# Editing an antibody Fv against a ribonuclease P protein

The target is the ribonuclease P protein component from Oscillospiraceae: MRNRRTPKGHRYVVFLSIGGFFLKGTIKLNKEFRYAYNRGKKVVTDRIVMHYNKNRTPVTKYGITVSTVIGKAHMRNRIKRLIREAYKDEKKLIKPGYNIIFVARSKCAFSSLKDIKSSMNECLLKAELKESML

The starting binder is an antibody Fv: VH: QVQLKESGPGLVAPSQSLSITCTVSGFPETDANVHWVRQPPGKGLEWLGVINYSGKTGYNSALMSRLSINRDNSKSQVFLKLNSLQTDDTAIYYCARTEGGFSRRIQYWGQGTLVTVSA VL: DIQMTQSPASLSASVGETVTITCRASENIKFFLAWYQHKQGKSPQLLVYNANNLEEGVPSRFSGSGSGTQFSLKINSLQPEDFGSYYCQHSYNLPATFGGGTKLEIK

Computed backbone of the complex, before any changes:
């Protein structure tokens, strides 16, 4: 479908979250994915890498990328479903006006929903995208 | 440019109450967490408490019976009140804030105001 | 409450030396650790947040490391302006306590 390049040597296949349908609050344009990778900031955890940037709108949107290196289609679809489920619980606490891309790492293949939620929460807090009293 | 300015009484007698006002300016609208920190002479920094935009607070456990923090968002002011003052409440008092309600970085600090508790 | 133990309490070093200040949390605070510089007569200044992220405008000779319960601030090639006190602070939960501080004296 498409082969994606970061500015530095890393290659991964971007699967848009629209594998036949649109989810509300998802990134819809390839150029928004490219911008996040090329100009955005990132947080690296053991299970996910999160890329993010301001999108100058009042709405935060997200995307999910799972490389073909991680596994076959059924495994990649399971990982996407787990990331969507983890995001569903977080999205109301997330700072508005951002594009966010969650890139699955190989460890996702044997991760539970709880593990993915933990990594996602770490990303969001390190990026200062989750509300805090502190 | 964001600025914080503490306004306090300078000298206060024991057993009375301390009131300090923190005025925040140069920040257009952002809701931020405002922290209070003090430093007694010859001692380290002591965290006192925090208030968010909605007025929810958290306090230093040792001081919470005497301490209250309030805010008036229409005036961009945050207030510290410490009751039943003792001489060991003598300190430089700082207000400080984060960039907004999503940051845990206490990036912006006032110049501090010295409060001396003495008979 | 989480207690933050800093060491050493004071430290003497020459310009050009590398020093390390440590901070230990009584509970796992993950990465929620900041370092501040505080010079007498000035306001505290944030140096490092999230354990290892350098605050904008802070010289690159400062670096933070660690996670969980053990953290370090490293200052490479000390400069005369680096003297003063250094504090760690956690932001894992409330109350957001400071360490006891380290006074850095330069000759």
């Amino acid at each position: 479908m498409r082969n994606r390049r970061t500015p530095k040597g890393h290659r991964y296949v971007v699967f848009l979250s629209i594998g036949g349908f649109f989810l509300k609050g998802t990134i819809k344009l390839n150029k928004e994915f490219r911008y996040a990778y090329n100009r955005g900031k990132k947080v690296v955890t053991d299970r996910i890498v999160m890329h993010y940037n301001k999108n100058r709108t009042p709405v935060t949107k997200y995307g999910i990328t799972v490389s073909t290196v991680i596994g076959k289609a059924h495994m990649r679809n399971r990982i996407k479903r787990l990331i969507r489920e983890a995001y569903k619980d977080e999205k109301k606490l997330i700072k508005p006006g951002y594009n966010i891309i969650f890139v699955a790492r190989s460890k996702c293949a044997f991760s539970s929903l709880k593990d993915i939620k933990s990594s996602m929460n770490e990303c969001l807090l390190k990026a200062e995208l989750k509300e805090s009293m502190l | 440019q964001v600025q914080l300015k503490e306004s306090g009484p300078g000298l206060v007698a024991p057993s009375q109450s301390l009131s300090i006002t923190c005025t925040v300016s140069g920040f257009p609208e952002t809701d931020a967490n405002v922290h209070w920190v003090r430093q007694p002479p010859g001692k380290g920094l002591e965290w006192l408490g925090v208030i968010n935009y909605s007025g929810k607070t958290g306090y230093n456990s040792a001081l919470m019976s005497r301490l209250s923090i309030n805010r008036d968002n229409s005036k961009s002011q945050v207030f510290l009140k410490l009751n039943s003052l003792q001489t060991d409440d003598t300190a430089i008092y700082y207000c400080a804030r984060t960039e907004g309600g999503f940051s845990r970085r206490i990036q912006y600090w006032g110049q501090g105001t010295l409060v001396t508790v003495s008979a | 409450d989480i207690q933050m133990t800093q060491s050493p309490a004071s430290l003497s070093a020459s310009v050009g030396e590398t020093v390390t200040i440590t901070c230990r949390a009584s509970e796992n605070i993950k990465f929620f650790l900041a370092w501040y510089q505080h010079k007498q007569g000035k306001s505290p200044q944030l140096l490092v947040y999230n354990a290892n992220n350098l605050e904008e405008g802070v010289p690159s000779r400062f670096s933070g490391s660690g996670s969980g319960t053990q953290f370090s601030l490293k200052i490479n090639s000390l400069q005369p302006e680096d003297f003063g006190s250094y504090y760690c602070q956690h932001s894992y939960n409330l109350p957001a306590t400071f360490g006891g501080g380290t006074k850095l004296e330069i000759k």

The site takes in target residues L93 to P96, a helical face bearing E122, L125 and K126, and the tail from E128 to L134. Binder residues carry H: or L: for the heavy or light chain, numbered sequentially along each, and target residues have no prefix.

All structures here, and every gain, loss or lack of change, come from computation rather than measurement. Each step edits the reference, the best design so far, which is initially the starting Fv.

## L:F31H and L:Y92V

What happens when histidine replaces L:F31, which lies against E122 and K126, and valine replaces L:Y92, which grazes L134? Computed binding goes down sharply, and the pair is dropped. No reliable pose emerges, and the loss cannot be assigned to either edit.

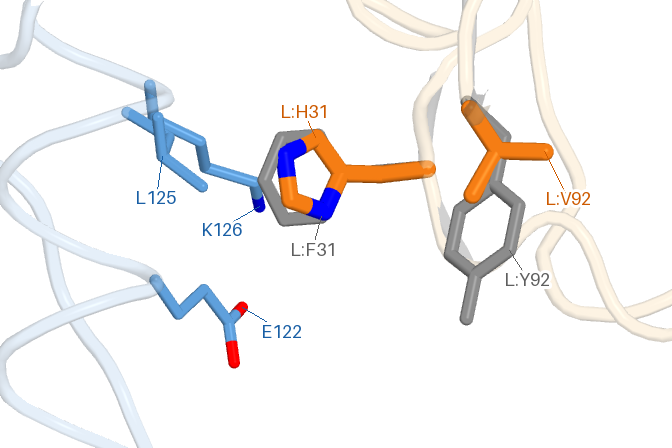
L:F31H and L:Y92V overlaid on the reference pose near E122, L125 and K126, with old side chains gray, new ones orange and target residues blue. Each close-up shows one of several predicted models, with close polar atoms joined by dashes; only those that persist from model to model count as bonds in the text.

## L:F31I

Can isoleucine take over the CDR-L1 ring's contacts with E122 and K126? The edit is predicted to be highly damaging, leaving no dependable pose. Isoleucine is also hydrophobic, but a flat ring may cover the carbon stretches of these two long side chains better.

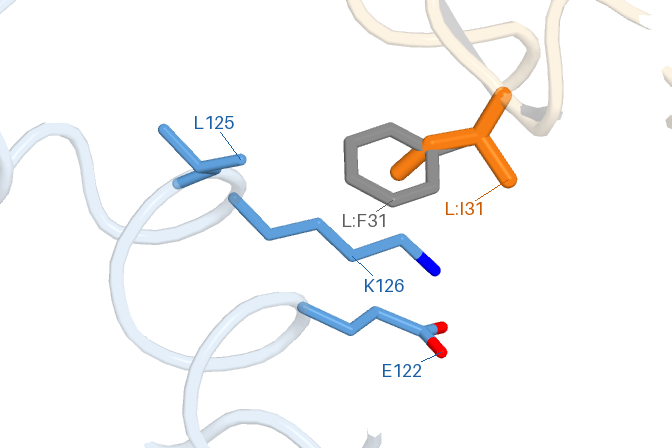
L:F31I overlaid on the reference pose beside E122, L125 and K126.

## H:S103D

In CDR-H3, H:S103 hydrogen-bonds to E128, so how does aspartate fare there? It is computed to be very unfavorable, and the complex cannot be placed with confidence. The likely problem is that a hydrogen-bond donor gives way to a negative charge beside another negative charge.

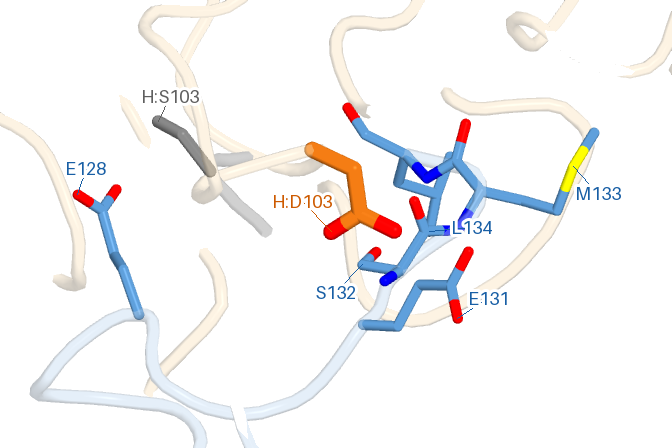
H:S103D overlaid on the reference pose near E128 and E131 to L134.

## H:F102I

H:F102 rests against K95, L129, K130 and E131. Will isoleucine serve? Computed binding falls steeply, with no trustworthy pose. A short, branched side chain probably cannot span this broad patch.

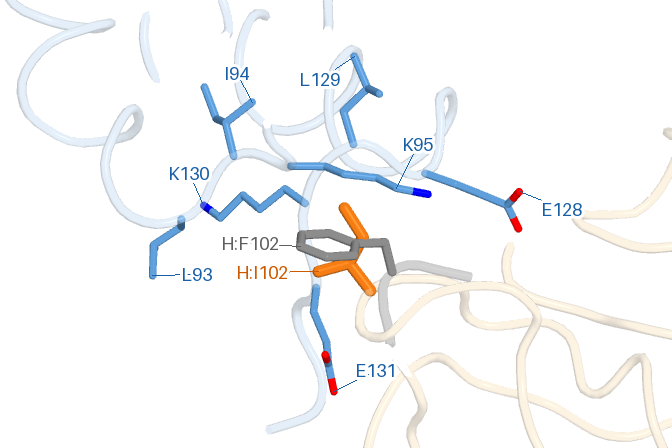
H:F102I with L93 to K95 and E128 to E131.

## H:F102M

What about the longer, flexible methionine in place of that ring, against K95 and L129 to E131? This edit is predicted to be strongly deleterious, and its pose is again uncertain. Length and hydrophobicity seem insufficient, which points to the aromatic shape.

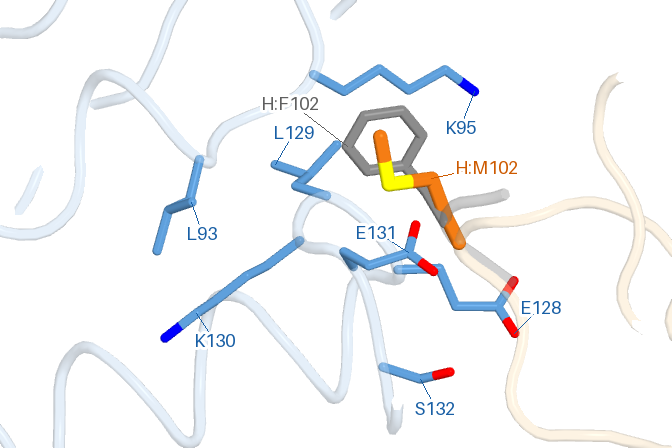
H:F102M with L93, K95 and E128 to S132.

## H:R104I

H:R104 hydrogen-bonds to S132 and presses against both S132 and L134. Can isoleucine stand in? The swap is predicted to diminish binding greatly, and no clear pose results. Isoleucine offers a nonpolar surface, but it presumably lacks the reach and cannot make the side-chain hydrogen bond.

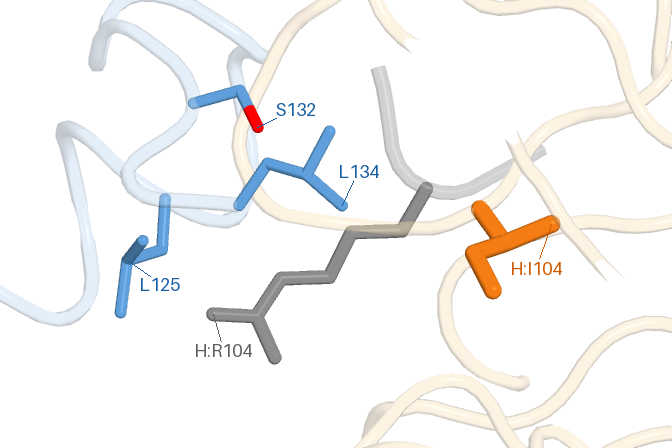
H:R104I with L125, S132 and L134.

## H:V50T and H:F102I

H:V50 in CDR-H2 just brushes M133, while H:F102 covers K95 and L129 to E131. What if they become threonine and isoleucine? The pair is computed to be highly unfavorable, without a credible pose. H:F102I alone already gives a large loss, so all we learn of H:V50T is that it offers no rescue.

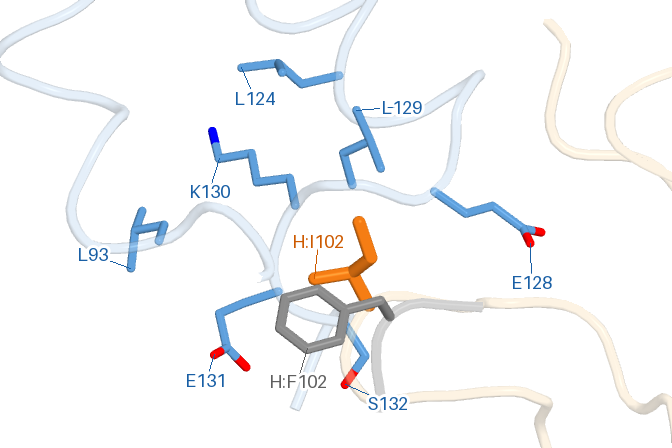
H:F102I with L93, L124 and E128 to S132.

## H:T98A

Does it matter if H:T98, in faint contact with L134, shrinks to alanine? Computed binding drops a long way, and the pose is unresolved. So light a contact does not explain this, though the threonine may help shape the base of CDR-H3.

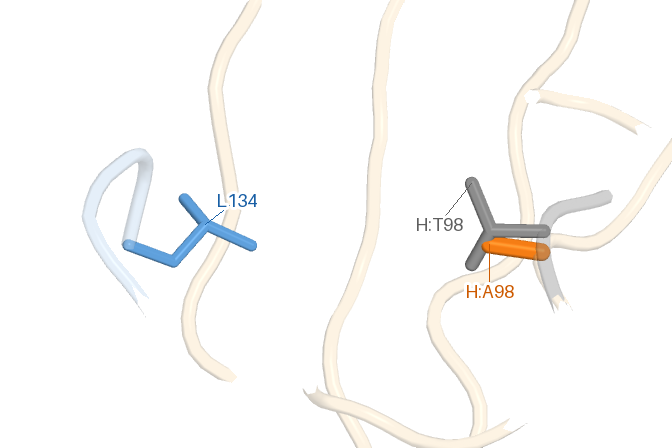
H:T98A beside L134.

## H:R104V

How does valine do in place of the arginine that meets S132 and L134? It is predicted to be severely damaging, with no settled pose. Like isoleucine, it is short and nonpolar, and it probably suffers for the same reasons.

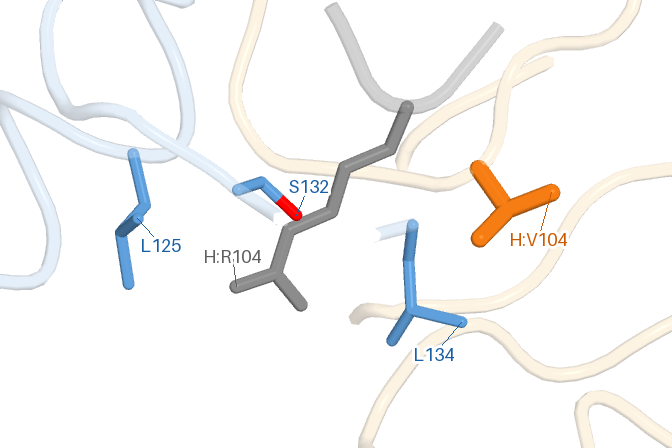
H:R104V overlaid on the reference pose near L125, S132 and L134.

## H:R104N

Could polar asparagine fill the arginine's role at S132 and L134? The edit is predicted to be deleterious, though less so than isoleucine or valine, and the starting Fv remains the reference.

Asparagine keeps a hydrogen bond to S132 but loses the packing against S132 and L134. The backbone hydrogen bond between H:G101 and S132 also disappears. Together, the three variants suggest that this position needs both a polar tip and a long stem.

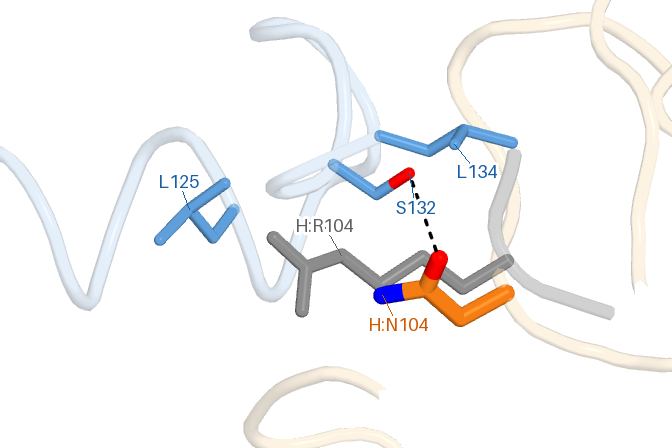
H:R104N with L125, S132 and L134.

## H:T57V and L:F31Y

H:T57 skims M133, and L:F31 lies along E122 and K126. What do valine and tyrosine do in their places? Computed binding goes down markedly, so neither edit is kept.

The contacts do not account for the loss. H:V57 still skims M133, L:Y31 keeps the packing and adds a hydrogen bond to the E122 backbone, and H:R104 gains contact with L125. Either edit could be responsible, and extra contacts evidently do not guarantee a better prediction.

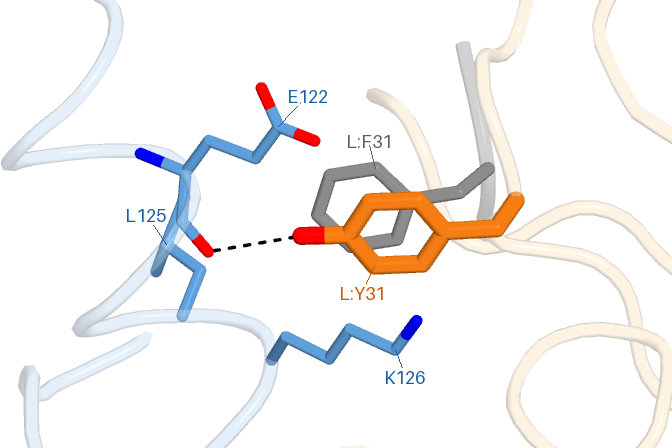
L:F31Y with E122, L125 and K126.

## H:G101R and H:F102Y

H:G101 makes a backbone-to-backbone hydrogen bond with S132, and H:F102 sits against K95 and L129 to E131. What follows if they become arginine and tyrosine? The pair is predicted to boost binding, and this design becomes the reference.

H:R101 keeps the backbone bond, lies against E131 and forms a salt bridge with it. H:Y102 retains K95, K130 and E131 but not L129. Elsewhere, H:Y53 now touches and hydrogen-bonds to E131, and H:R104 reaches L125. Pairing the charge of E131 while preserving an aromatic ring is a plausible explanation, but neither edit is tested alone.

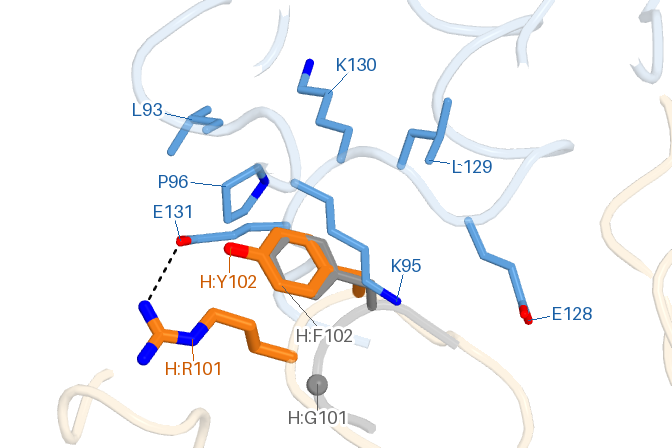
H:G101R and H:F102Y with L93, K95, P96 and E128 to E131.

## L:S91T

In the new reference, L:S91 of CDR-L3 only grazes L134. Does threonine change anything? The edit is predicted to be neutral and is not carried forward. Threonine touches L134 just as lightly, so its extra methyl group apparently adds little.

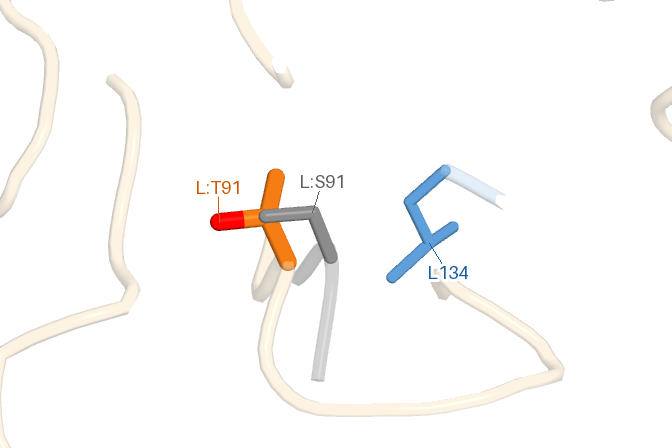
L:S91T beside L134.

## H:E29D

H:E29 in CDR-H1 has no lasting contact with the target. What does shortening it to aspartate do? Computed binding stays about level, and the reference keeps its glutamate. Aspartate makes no steady contact either and has the same charge, which probably explains the indifference.

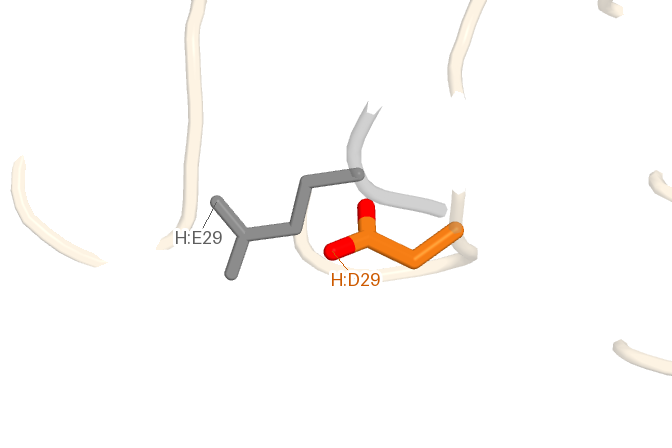
H:E29D, with no target residue close enough to draw.

## H:G100S

H:G100 in CDR-H3 has no persistent contact with the target. What is the effect of serine here? It is predicted to be beneficial, and the edit joins the reference.

Serine makes no steady contact itself, but its neighbors' contacts change. H:Y102 picks up L129, while H:R101 loses its backbone bond to S132 and H:R104 stops packing against that residue. These shifts do not clearly explain the gain, although replacing a flexible glycine may steady the loop.

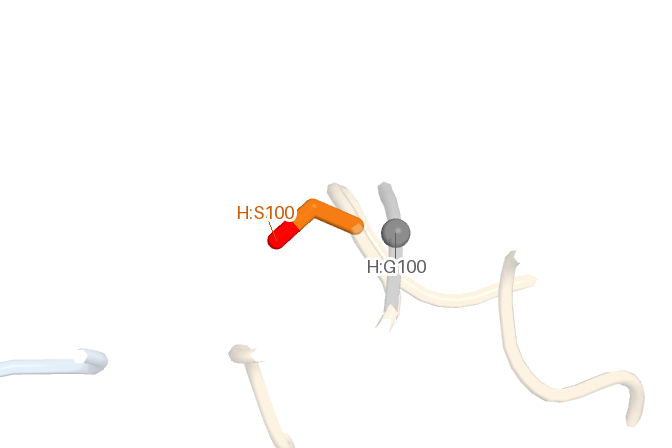
H:G100S, with no target residue close enough to draw.

## The resulting design

The best design carries H:G100S, H:G101R and H:F102Y. Its interface is modelled with confidence, and its predicted binding is far better than at the start.

Its sequence is: VH: QVQLKESGPGLVAPSQSLSITCTVSGFPETDANVHWVRQPPGKGLEWLGVINYSGKTGYNSALMSRLSINRDNSKSQVFLKLNSLQTDDTAIYYCARTESRYSRRIQYWGQGTLVTVSA VL: DIQMTQSPASLSASVGETVTITCRASENIKFFLAWYQHKQGKSPQLLVYNANNLEEGVPSRFSGSGSGTQFSLKINSLQPEDFGSYYCQHSYNLPATFGGGTKLEIK

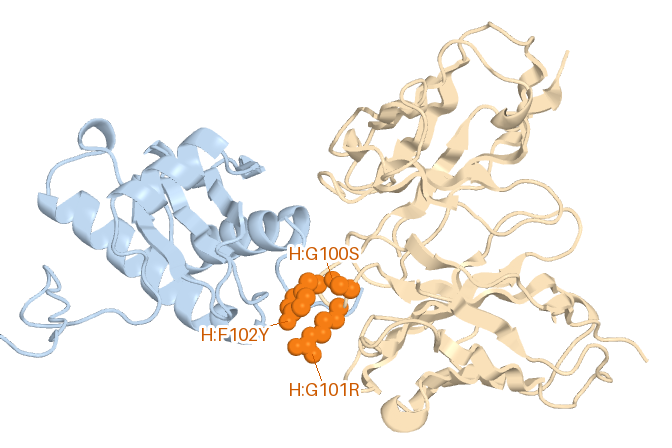
The final complex, with the target pale blue, the binder pale orange and side chains that differ from the start as orange spheres.

## What this target wants

The predictions favor a CDR-H3 that meets the acidic residues of the target's tail with positive charges and hydrogen-bond donors: H:R101 at E131, and H:S103 and H:R105 at E128. They also favor an aromatic ring at H:102 across K95 and L129 to E131, and a long arginine at H:104 that bonds to S132 and lies against L125 and L134. Away from direct contact, serine is preferred to glycine at H:100.

Around this core, H:N33 and H:H35 bond to the tail's backbone, H:Y53 meets E131, and H:N52, H:K56 and L:L94 contact M133. On the helix, L:F31 and L:F32 supply aromatic packing, L:K30 pairs with E122, and L:N50 bonds to the K126 backbone. Of these supporting positions only L:31 is varied, and no design that replaces its phenylalanine holds up.

The computed results argue against aspartate at H:103, aliphatic side chains at H:102 or L:31, short ones at H:104, and alanine at H:98, even though that position hardly meets the target.